Designing a nanobody against a Patulibacter phosphopantetheine-binding protein

The most distinctive residue at this site is a serine, set just after an aspartate at the start of a helix. In carrier proteins like our target, a phosphopantetheine-binding protein from Patulibacter, such a serine typically bears the phosphopantetheine arm. Every structure here is computed, and every gain, loss or tie is an estimate rather than a measurement.

Target sequence: MTPAETSPVPRTIEELRRTVGGLVGEDPDAISDDDDLVLDWALDSVRAMTFVGGLRKAGVEVTLLELTEAPTLSAWWALISARADGAR

Starting nanobody: QVQLQESGGGLVQAGGSLRLSCTYSGQDFIILELGWFRQAPGKERETVATIDFEDGITQYADAVKGRFTISRDNAKDTVYLEMNSLKPEDTAVYYCASVGLSSGGRLVLNWGQGTQVTVSS

Computed backbone of the complex, before any changes:
Amino acid sequence: MTPAETSPVPRTIEELRRTVGGLVGEDPDAISDDDDLVLDWALDSVRAMTFVGGLRKAGVEVTLLELTEAPTLSAWWALISARADGAR
Amino acid sequence: QVQLQESGGGLVQAGGSLRLSCTYSGQDFIILELGWFRQAPGKERETVATIDFEDGITQYADAVKGRFTISRDNAKDTVYLEMNSLKPEDTAVYYCASVGLSSGGRLVLNWGQGTQVTVSS
Repeated sequence: MTPAETSPVPRTIEELRRTVGGLVGEDPDAISDDDDLVLDWALDSVRAMTFVGGLRKAGVEVTLLELTEAPTLSAWWALISARADGAR
Repeated sequence: QVQLQESGGGLVQAGGSLRLSCTYSGQDFIILELGWFRQAPGKERETVATIDFEDGITQYADAVKGRFTISRDNAKDTVYLEMNSLKPEDTAVYYCASVGLSSGGRLVLNWGQGTQVTVSS
């Protein structure tokens, strides 16, 4: 089974938290919901672009600009979940 | 680093049109996406429209679909927001923003200073 066994679209905030841990290279439980993922956690640009690409291919129309504009786990969850409901 | 400058805001009657411009400049940068955001008094800033600089794909907020158009003119280093059928609820400060890569490959977010759009009923 390939590493892509998990869905690229997180279905819960807990799934997103695990994904974000991978994007910043840290323990997911160490990341506060309102931490700045770009400035405080040095978000990996290549992994972030890949994550956005996966979301868009799955019909979740979120952009890199939107994620970097509000670069917190809580803001990402609000955006992704809202757009995922529309994408069915 | 990237510098962004908005222009084209103003006062317009409901049903009217405006075109906003965002001119980008600077050295040692790669822009990945550029877009327009807006913030009305007492509200959180929201996405209006974005354009991807590699493939040209655009995205629009539901509230502006069919009324607003984002486009890019590479010859003028400018991104436009054509706003038609304006409504009082479109009243806001409109900001141009970009995300790109620095020469070191880090994500960098840049903002313009904003331009006021006021739509009177």

Residues are numbered sequentially along each chain, with no antibody numbering scheme. The serine is the target's Ser45, and the site also takes in a nearby stretch, Glu61 to Glu69, where leucines sit among acidic residues. All changes are in the nanobody, and each candidate is compared with the parent sequence, meaning the best design so far.

Candidate 1. Before we order leucine 101 to alanine, does it hurt binding? Prediction: no, it helps. This CDR3 position only grazes the target's Ser45 with either side chain. The difference lies nearby, where the nanobody's Gly105 gains a backbone-to-backbone hydrogen bond with Ser45 and its Leu107 settles against the target's Asp44. The smaller residue may let the loop sit more snugly. Ala101 enters the parent sequence.

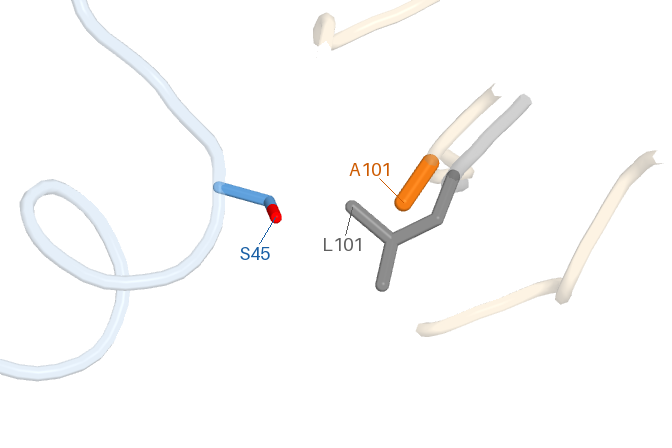
Leucine 101 to alanine beside Ser45, with the old side chain in gray, the new one in orange and the target in blue. Each close-up shows one of several predicted models, with close polar atoms joined by dashes; the discussion ignores those that don't recur across predictions.

Candidate 2. If we change leucine 32 to serine, do we lose affinity? Prediction: yes, affinity falls. In CDR1, Leu32 rests against the target's Met49 and Leu64, which serine hardly reaches. The nanobody's Glu33 also loses a hydrogen bond to the target's Thr63, and its Leu107 leaves Asp44. A small polar group seems a poor match for this greasy patch, and Leu32 stays.

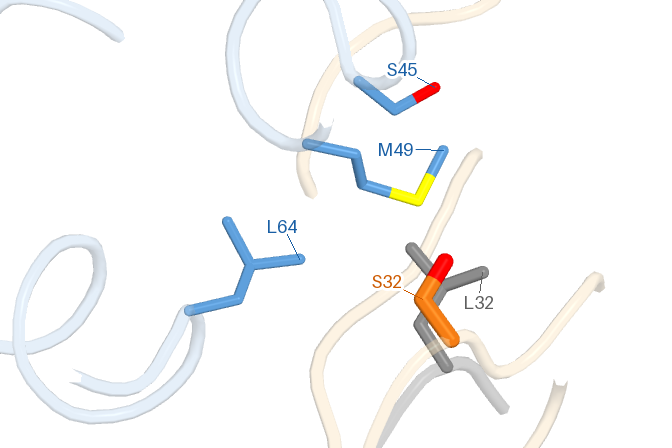
Leucine 32 to serine, with the target's Ser45, Met49 and Leu64.

Candidate 3. Would threonine 50 to phenylalanine, with isoleucine 57 to leucine, be a gain or a loss? Prediction: a loss. Both sit in CDR2. Phe50 keeps threonine's contact with the target's Thr63 and adds Leu65, while Leu57 gives up a faint touch on the target's Arg56. The nanobody's Glu33 and Gln59 both lose contacts with Thr63, though they gain others. The ring may crowd that spot, but the pair cannot be separated, and neither change is kept.

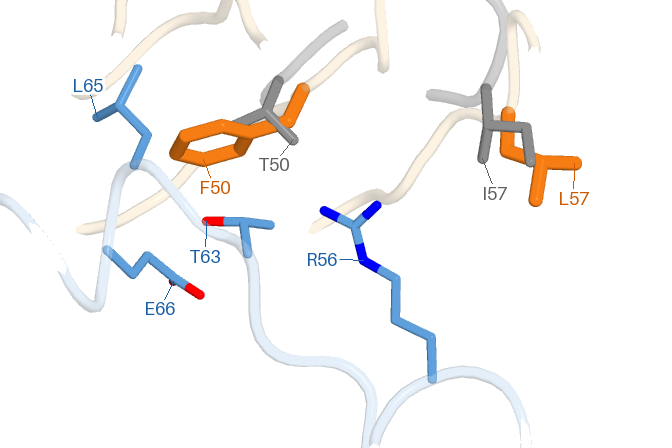
Threonine 50 to phenylalanine and isoleucine 57 to leucine, with the target's Arg56, Thr63, Leu65 and Glu66.

Candidate 4. With serine 98 to aspartate and leucine 107 to asparagine, would the nanobody hold on more firmly? Prediction: no, far less firmly. In the parent's CDR3, Ser98 brushes the target's Leu65, and Leu107 lies against its Val38, Asp44, Ser45 and Leu64. The candidate cannot be placed on the target with confidence, so its contacts are unknown. Adding a negative charge near an acidic surface and removing a hydrophobic side chain are both plausible costs. The parent stands.

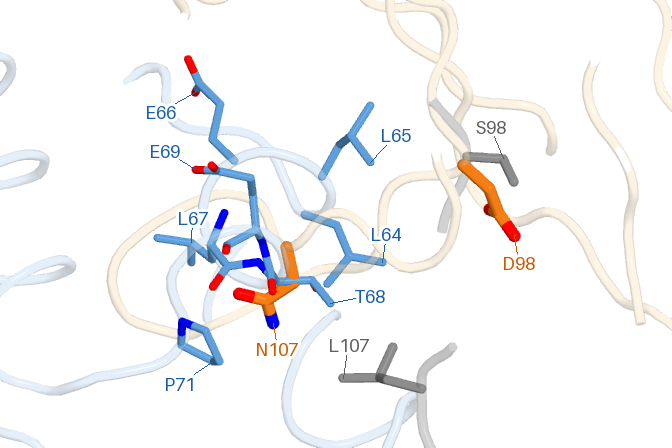
Serine 98 to aspartate and leucine 107 to asparagine, laid onto the parent's pose near the target's Leu64 to Glu69 and Pro71.

Candidate 5. Suppose arginine 106 to glutamine goes on the order sheet: does binding suffer? Prediction: no, it is essentially neutral. Neither side chain makes lasting contact with the target from this CDR3 position, which probably explains why the charge matters so little. Arg106 remains.

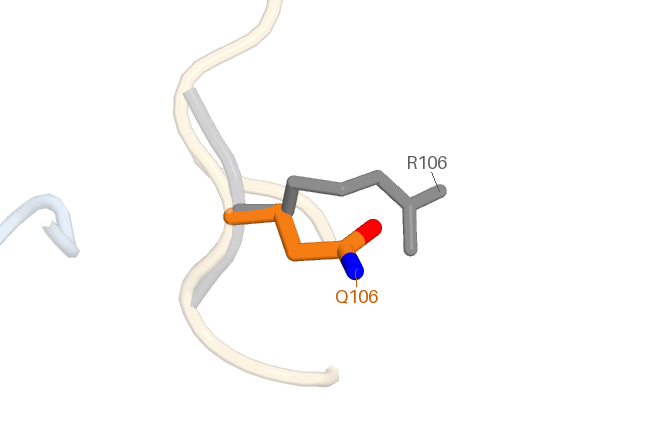
Arginine 106 to glutamine, with no target residue close enough to draw.

Candidate 6. If we change threonine 50 to serine and aspartate 52 to asparagine, does affinity drop? Prediction: no, it holds about level. Ser50 only skims the target's Thr63 and Leu65, where threonine sat against Thr63. Also in CDR2, Asn52 grazes the target's Arg56 just as aspartate did. The nanobody's Glu33 trades its hydrogen bond to Thr63 for contact with Leu64, so that bond looks dispensable. The parent is unchanged.

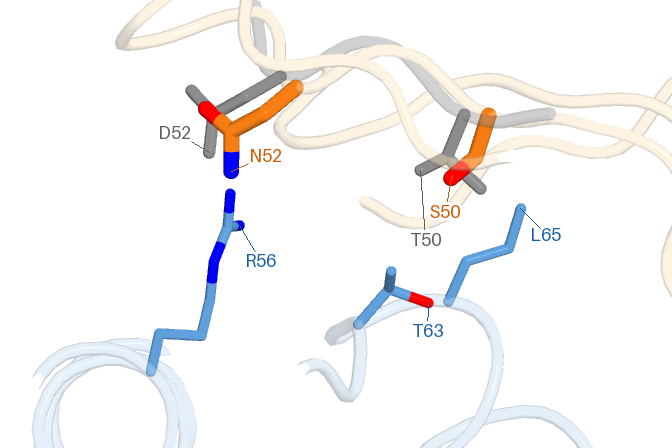
Threonine 50 to serine and aspartate 52 to asparagine, with the target's Arg56, Thr63 and Leu65.

Candidate 7. Is leucine 32 to tyrosine a gain or a loss for binding? Prediction: a loss. Tyrosine keeps the contacts with the target's Met49 and Leu64 and adds a hydrogen bond to Ser45. Yet, as with serine here, the nanobody's Leu107 comes off Asp44 and its Glu33 loses the bond to Thr63. With a smaller and a larger polar replacement both falling short, leucine's shape and greasiness seem to suit the space. We keep it.

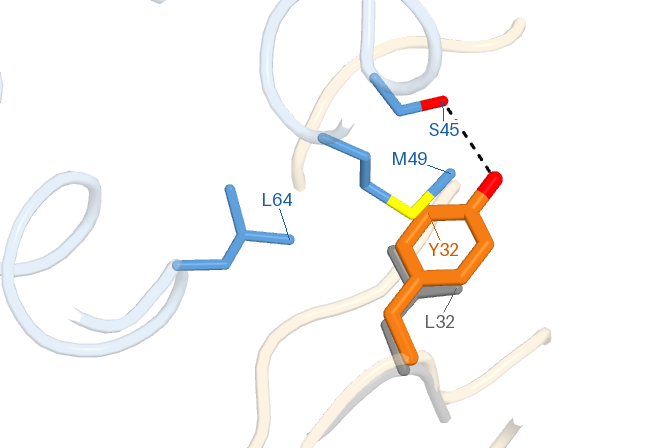
Leucine 32 to tyrosine, with the target's Ser45, Met49 and Leu64.

Candidate 8. Would threonine 50 to valine plus leucine 107 to phenylalanine give a firmer hold? Prediction: no, a weaker one. Val50 adds the target's Leu65 to its Thr63 contact. Phe107 leaves the target's Val38 and spreads onto Leu43, Ala48 and Thr68, while the nanobody's Leu109 loses Thr68. The ring may be displacing its neighbor, although valine could share the blame. Neither is carried forward.

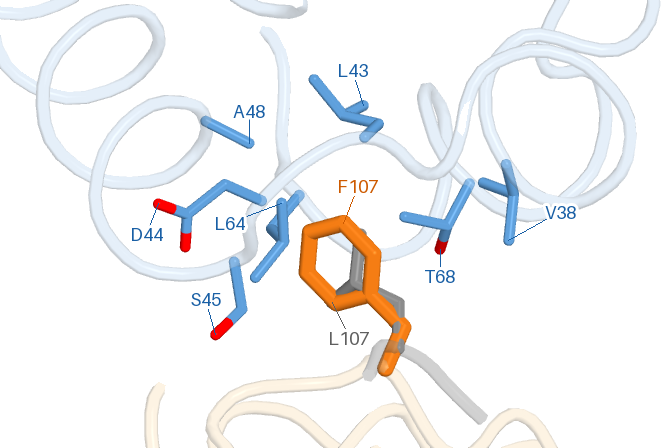
Leucine 107 to phenylalanine, with the target's Val38, Leu43, Asp44, Ser45, Ala48, Leu64 and Thr68.

Candidate 9. Before we commit to leucine 32 to serine with leucine 107 to isoleucine, do they hurt binding? Prediction: yes, it suffers badly. Ser32 again hardly reaches the target's Met49 and Leu64. Ile107 picks up the target's Leu43 and Thr68 but lets go of Leu64, and the nanobody's Gly105 loses a backbone hydrogen bond to Ser45. Ser32 alone cost less, suggesting that even leucine's isomer fits poorly at 107, at least in this pairing. Both leucines stay.

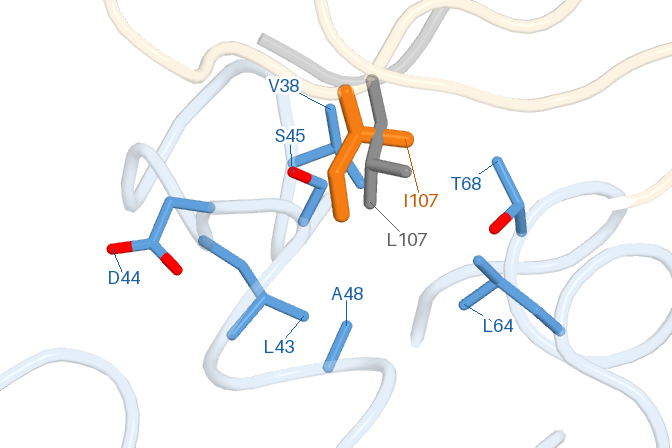
Leucine 107 to isoleucine, with the target's Val38, Leu43, Asp44, Ser45, Ala48, Leu64 and Thr68.

Candidate 10. If we change isoleucine 57 to tyrosine and serine 103 to arginine, do we lose affinity? Prediction: no, we gain it. Where isoleucine only grazed the target's Arg56, Tyr57 lies against Arg56 and Glu61 and hydrogen bonds to Glu61, which the nanobody's Gln59 now contacts too. A ring tipped with a hydroxyl is well suited to such long, charged side chains. Position 103, in CDR3, has no stable contact before or after, so tyrosine is the likelier cause, though it is not tested alone. Both changes join the parent sequence.

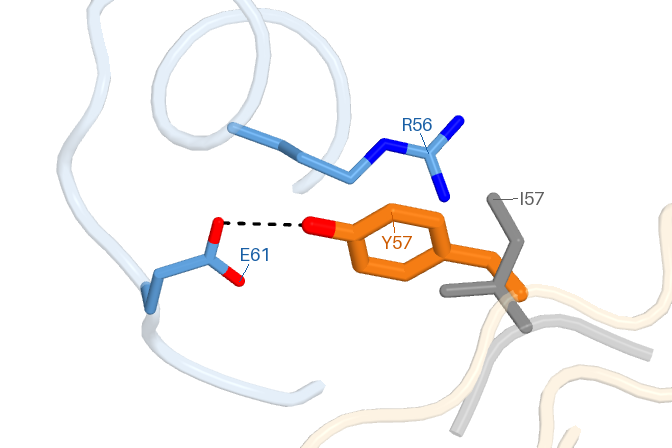
Isoleucine 57 to tyrosine, with the target's Arg56 and Glu61.

Candidate 11. On this new parent, is arginine 106 to glutamine a gain or a loss? Prediction: neither. Even with an arginine now close by in the loop, both residues at 106 stay without a settled target contact. Arg106 is retained.

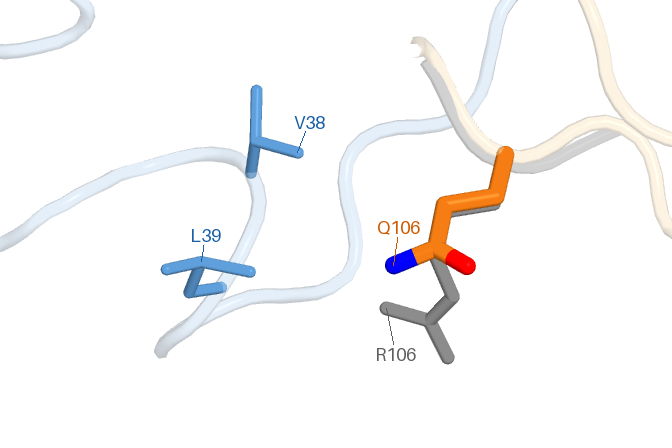
Arginine 106 to glutamine, with the target's Val38 and Leu39.

Candidate 12. With glycine 105 to leucine, would the grip be firmer? Prediction: no, about as firm as before. The hydrogen bonds from this CDR3 position to the target's Ser45 use the nanobody's backbone, and they survive. Leucine adds contact with the target's Val46 to no clear benefit, so the backbone appears to do the useful work. Gly105 stays.

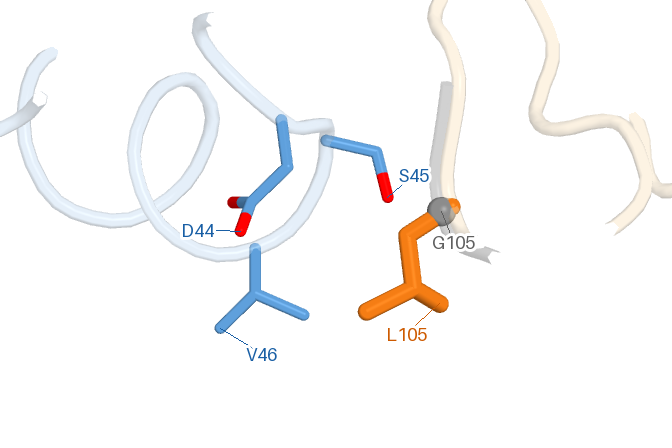
Glycine 105 to leucine, with the target's Asp44, Ser45 and Val46.

Candidate 13. If we order leucine 34 to methionine with aspartate 52 to leucine, does binding suffer? Prediction: no, it improves. In CDR1, Met34 brushes the target's Leu65 as lightly as leucine did. Asp52 has no stable contact in the current parent, whereas Leu52 reaches the target's Met49. Replacing a charge with a hydrophobic partner for methionine is the more visible explanation, but the changes arrive together. Both enter the parent sequence.

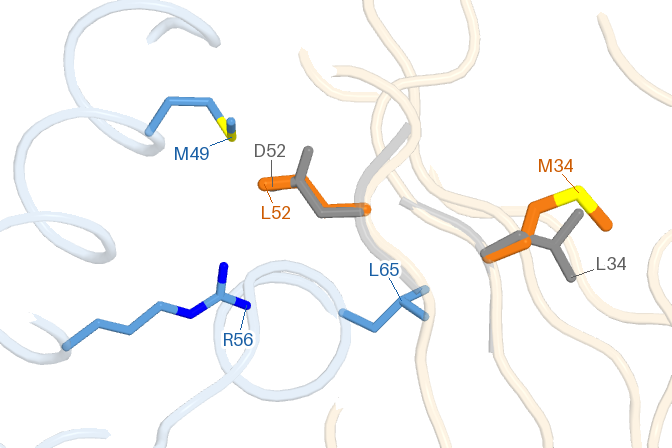
Leucine 34 to methionine and aspartate 52 to leucine, with the target's Met49, Arg56 and Leu65.

Candidate 14. Do threonine 50 to leucine and tyrosine 57 to glutamate cost us affinity? Prediction: yes, it falls. Leu50 extends beyond the target's Thr63 to Leu65 and Glu66. Glu57 forms a salt bridge with the target's Arg56 but gives up tyrosine's packing and its hydrogen bond to Glu61. The nanobody's Leu52, Gln59 and Leu107 also lose contacts. An exposed salt bridge may be poor compensation for the ring, and bulk at 50 may contribute. Both changes are dropped.

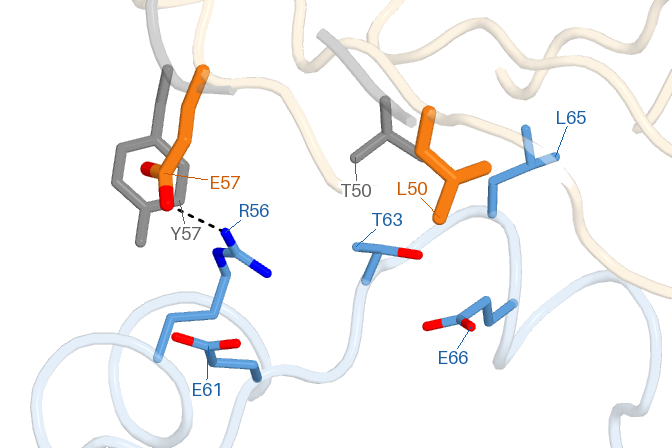
Threonine 50 to leucine and tyrosine 57 to glutamate, with the target's Arg56, Glu61, Thr63, Leu65 and Glu66.

Candidate 15. Would leucine 107 to glutamine, with leucine 109 to histidine, be a gain or a loss? Prediction: a large loss. Gln107 gains the target's Thr68 but loses Asp44 and Leu64. Further along CDR3, His109 keeps leucine's contacts with the target's Thr68 and Glu69 and adds Leu65. The nanobody's Gly105 loses its hydrogen bonds to Ser45, suggesting that the more polar loop sits differently. The parent stands.

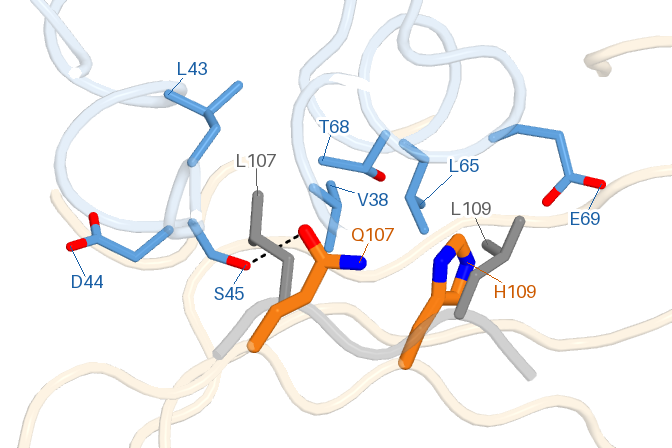
Leucine 107 to glutamine and leucine 109 to histidine, with the target's Val38, Leu43, Asp44, Ser45, Leu65, Thr68 and Glu69.

Candidate 16. Would leucine 107 to phenylalanine, on its own, hold the target more firmly? Prediction: no, far less firmly. The ring keeps all of leucine's partners and adds the target's Leu43, Ala48 and Thr68, but the nanobody's Leu109 again loses Thr68. This time the cost belongs to position 107 alone. Fit seems to matter more here than the amount of surface touched, and Leu107 stays.

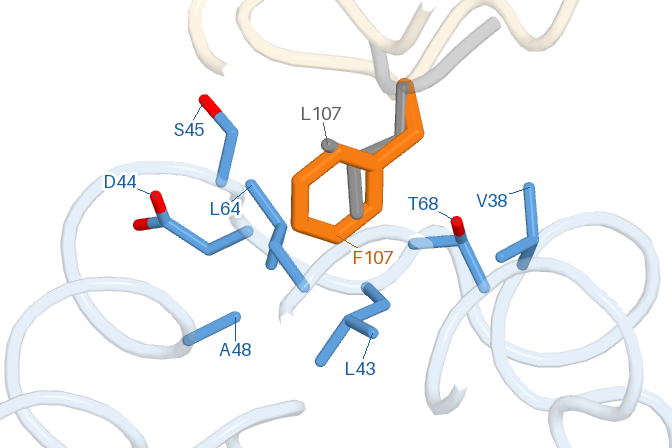
Leucine 107 to phenylalanine, with the target's Val38, Leu43, Asp44, Ser45, Ala48, Leu64 and Thr68.

The best design overall is candidate 13, carrying Met34, Leu52, Tyr57, Ala101 and Arg103. It is predicted to bind far better than the starting nanobody, with a confidently modelled interface.

Final sequence: QVQLQESGGGLVQAGGSLRLSCTYSGQDFIILEMGWFRQAPGKERETVATILFEDGYTQYADAVKGRFTISRDNAKDTVYLEMNSLKPEDTAVYYCASVGASRGGRLVLNWGQGTQVTVSS

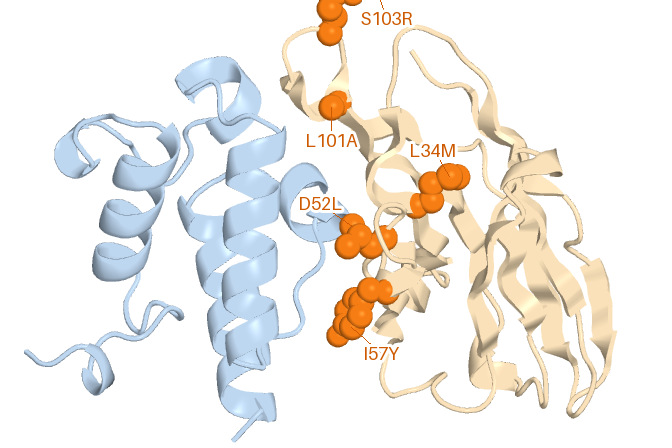
The final complex, with the target in pale blue, the nanobody in pale orange and the side chains that differ from the start as orange spheres.

So what does this target want? The predictions favor closely fitted aliphatic side chains around its Leu64: the nanobody's Leu32 and, above all, Leu107, where every candidate with a replacement fares worse. They also favor a small residue at 101 and a CDR3 backbone that hydrogen bonds to the target's Ser45 from position 105. In CDR2, the favored combination is a small threonine or serine at 50, a leucine at 52 facing the target's Met49, and a tyrosine at 57 spanning its Arg56 and Glu61, although each is tested only in pairs.

The rest of the modelled interface is inherited. The nanobody's Glu33 hydrogen bonds to the backbone of the target's Leu64 and Leu65, Thr47 and Gln59 bond to its Glu66 and Glu61, and Arg45 forms a salt bridge with its Glu69. The nanobody's Phe37, Val99, Leu109 and Trp111 supply hydrophobic packing along the same stretch. The predictions argue against polar or aromatic replacements at 32 and 107 and, less certainly, against larger hydrophobic residues at 50 or glutamate at 57, even when such changes bring new contacts.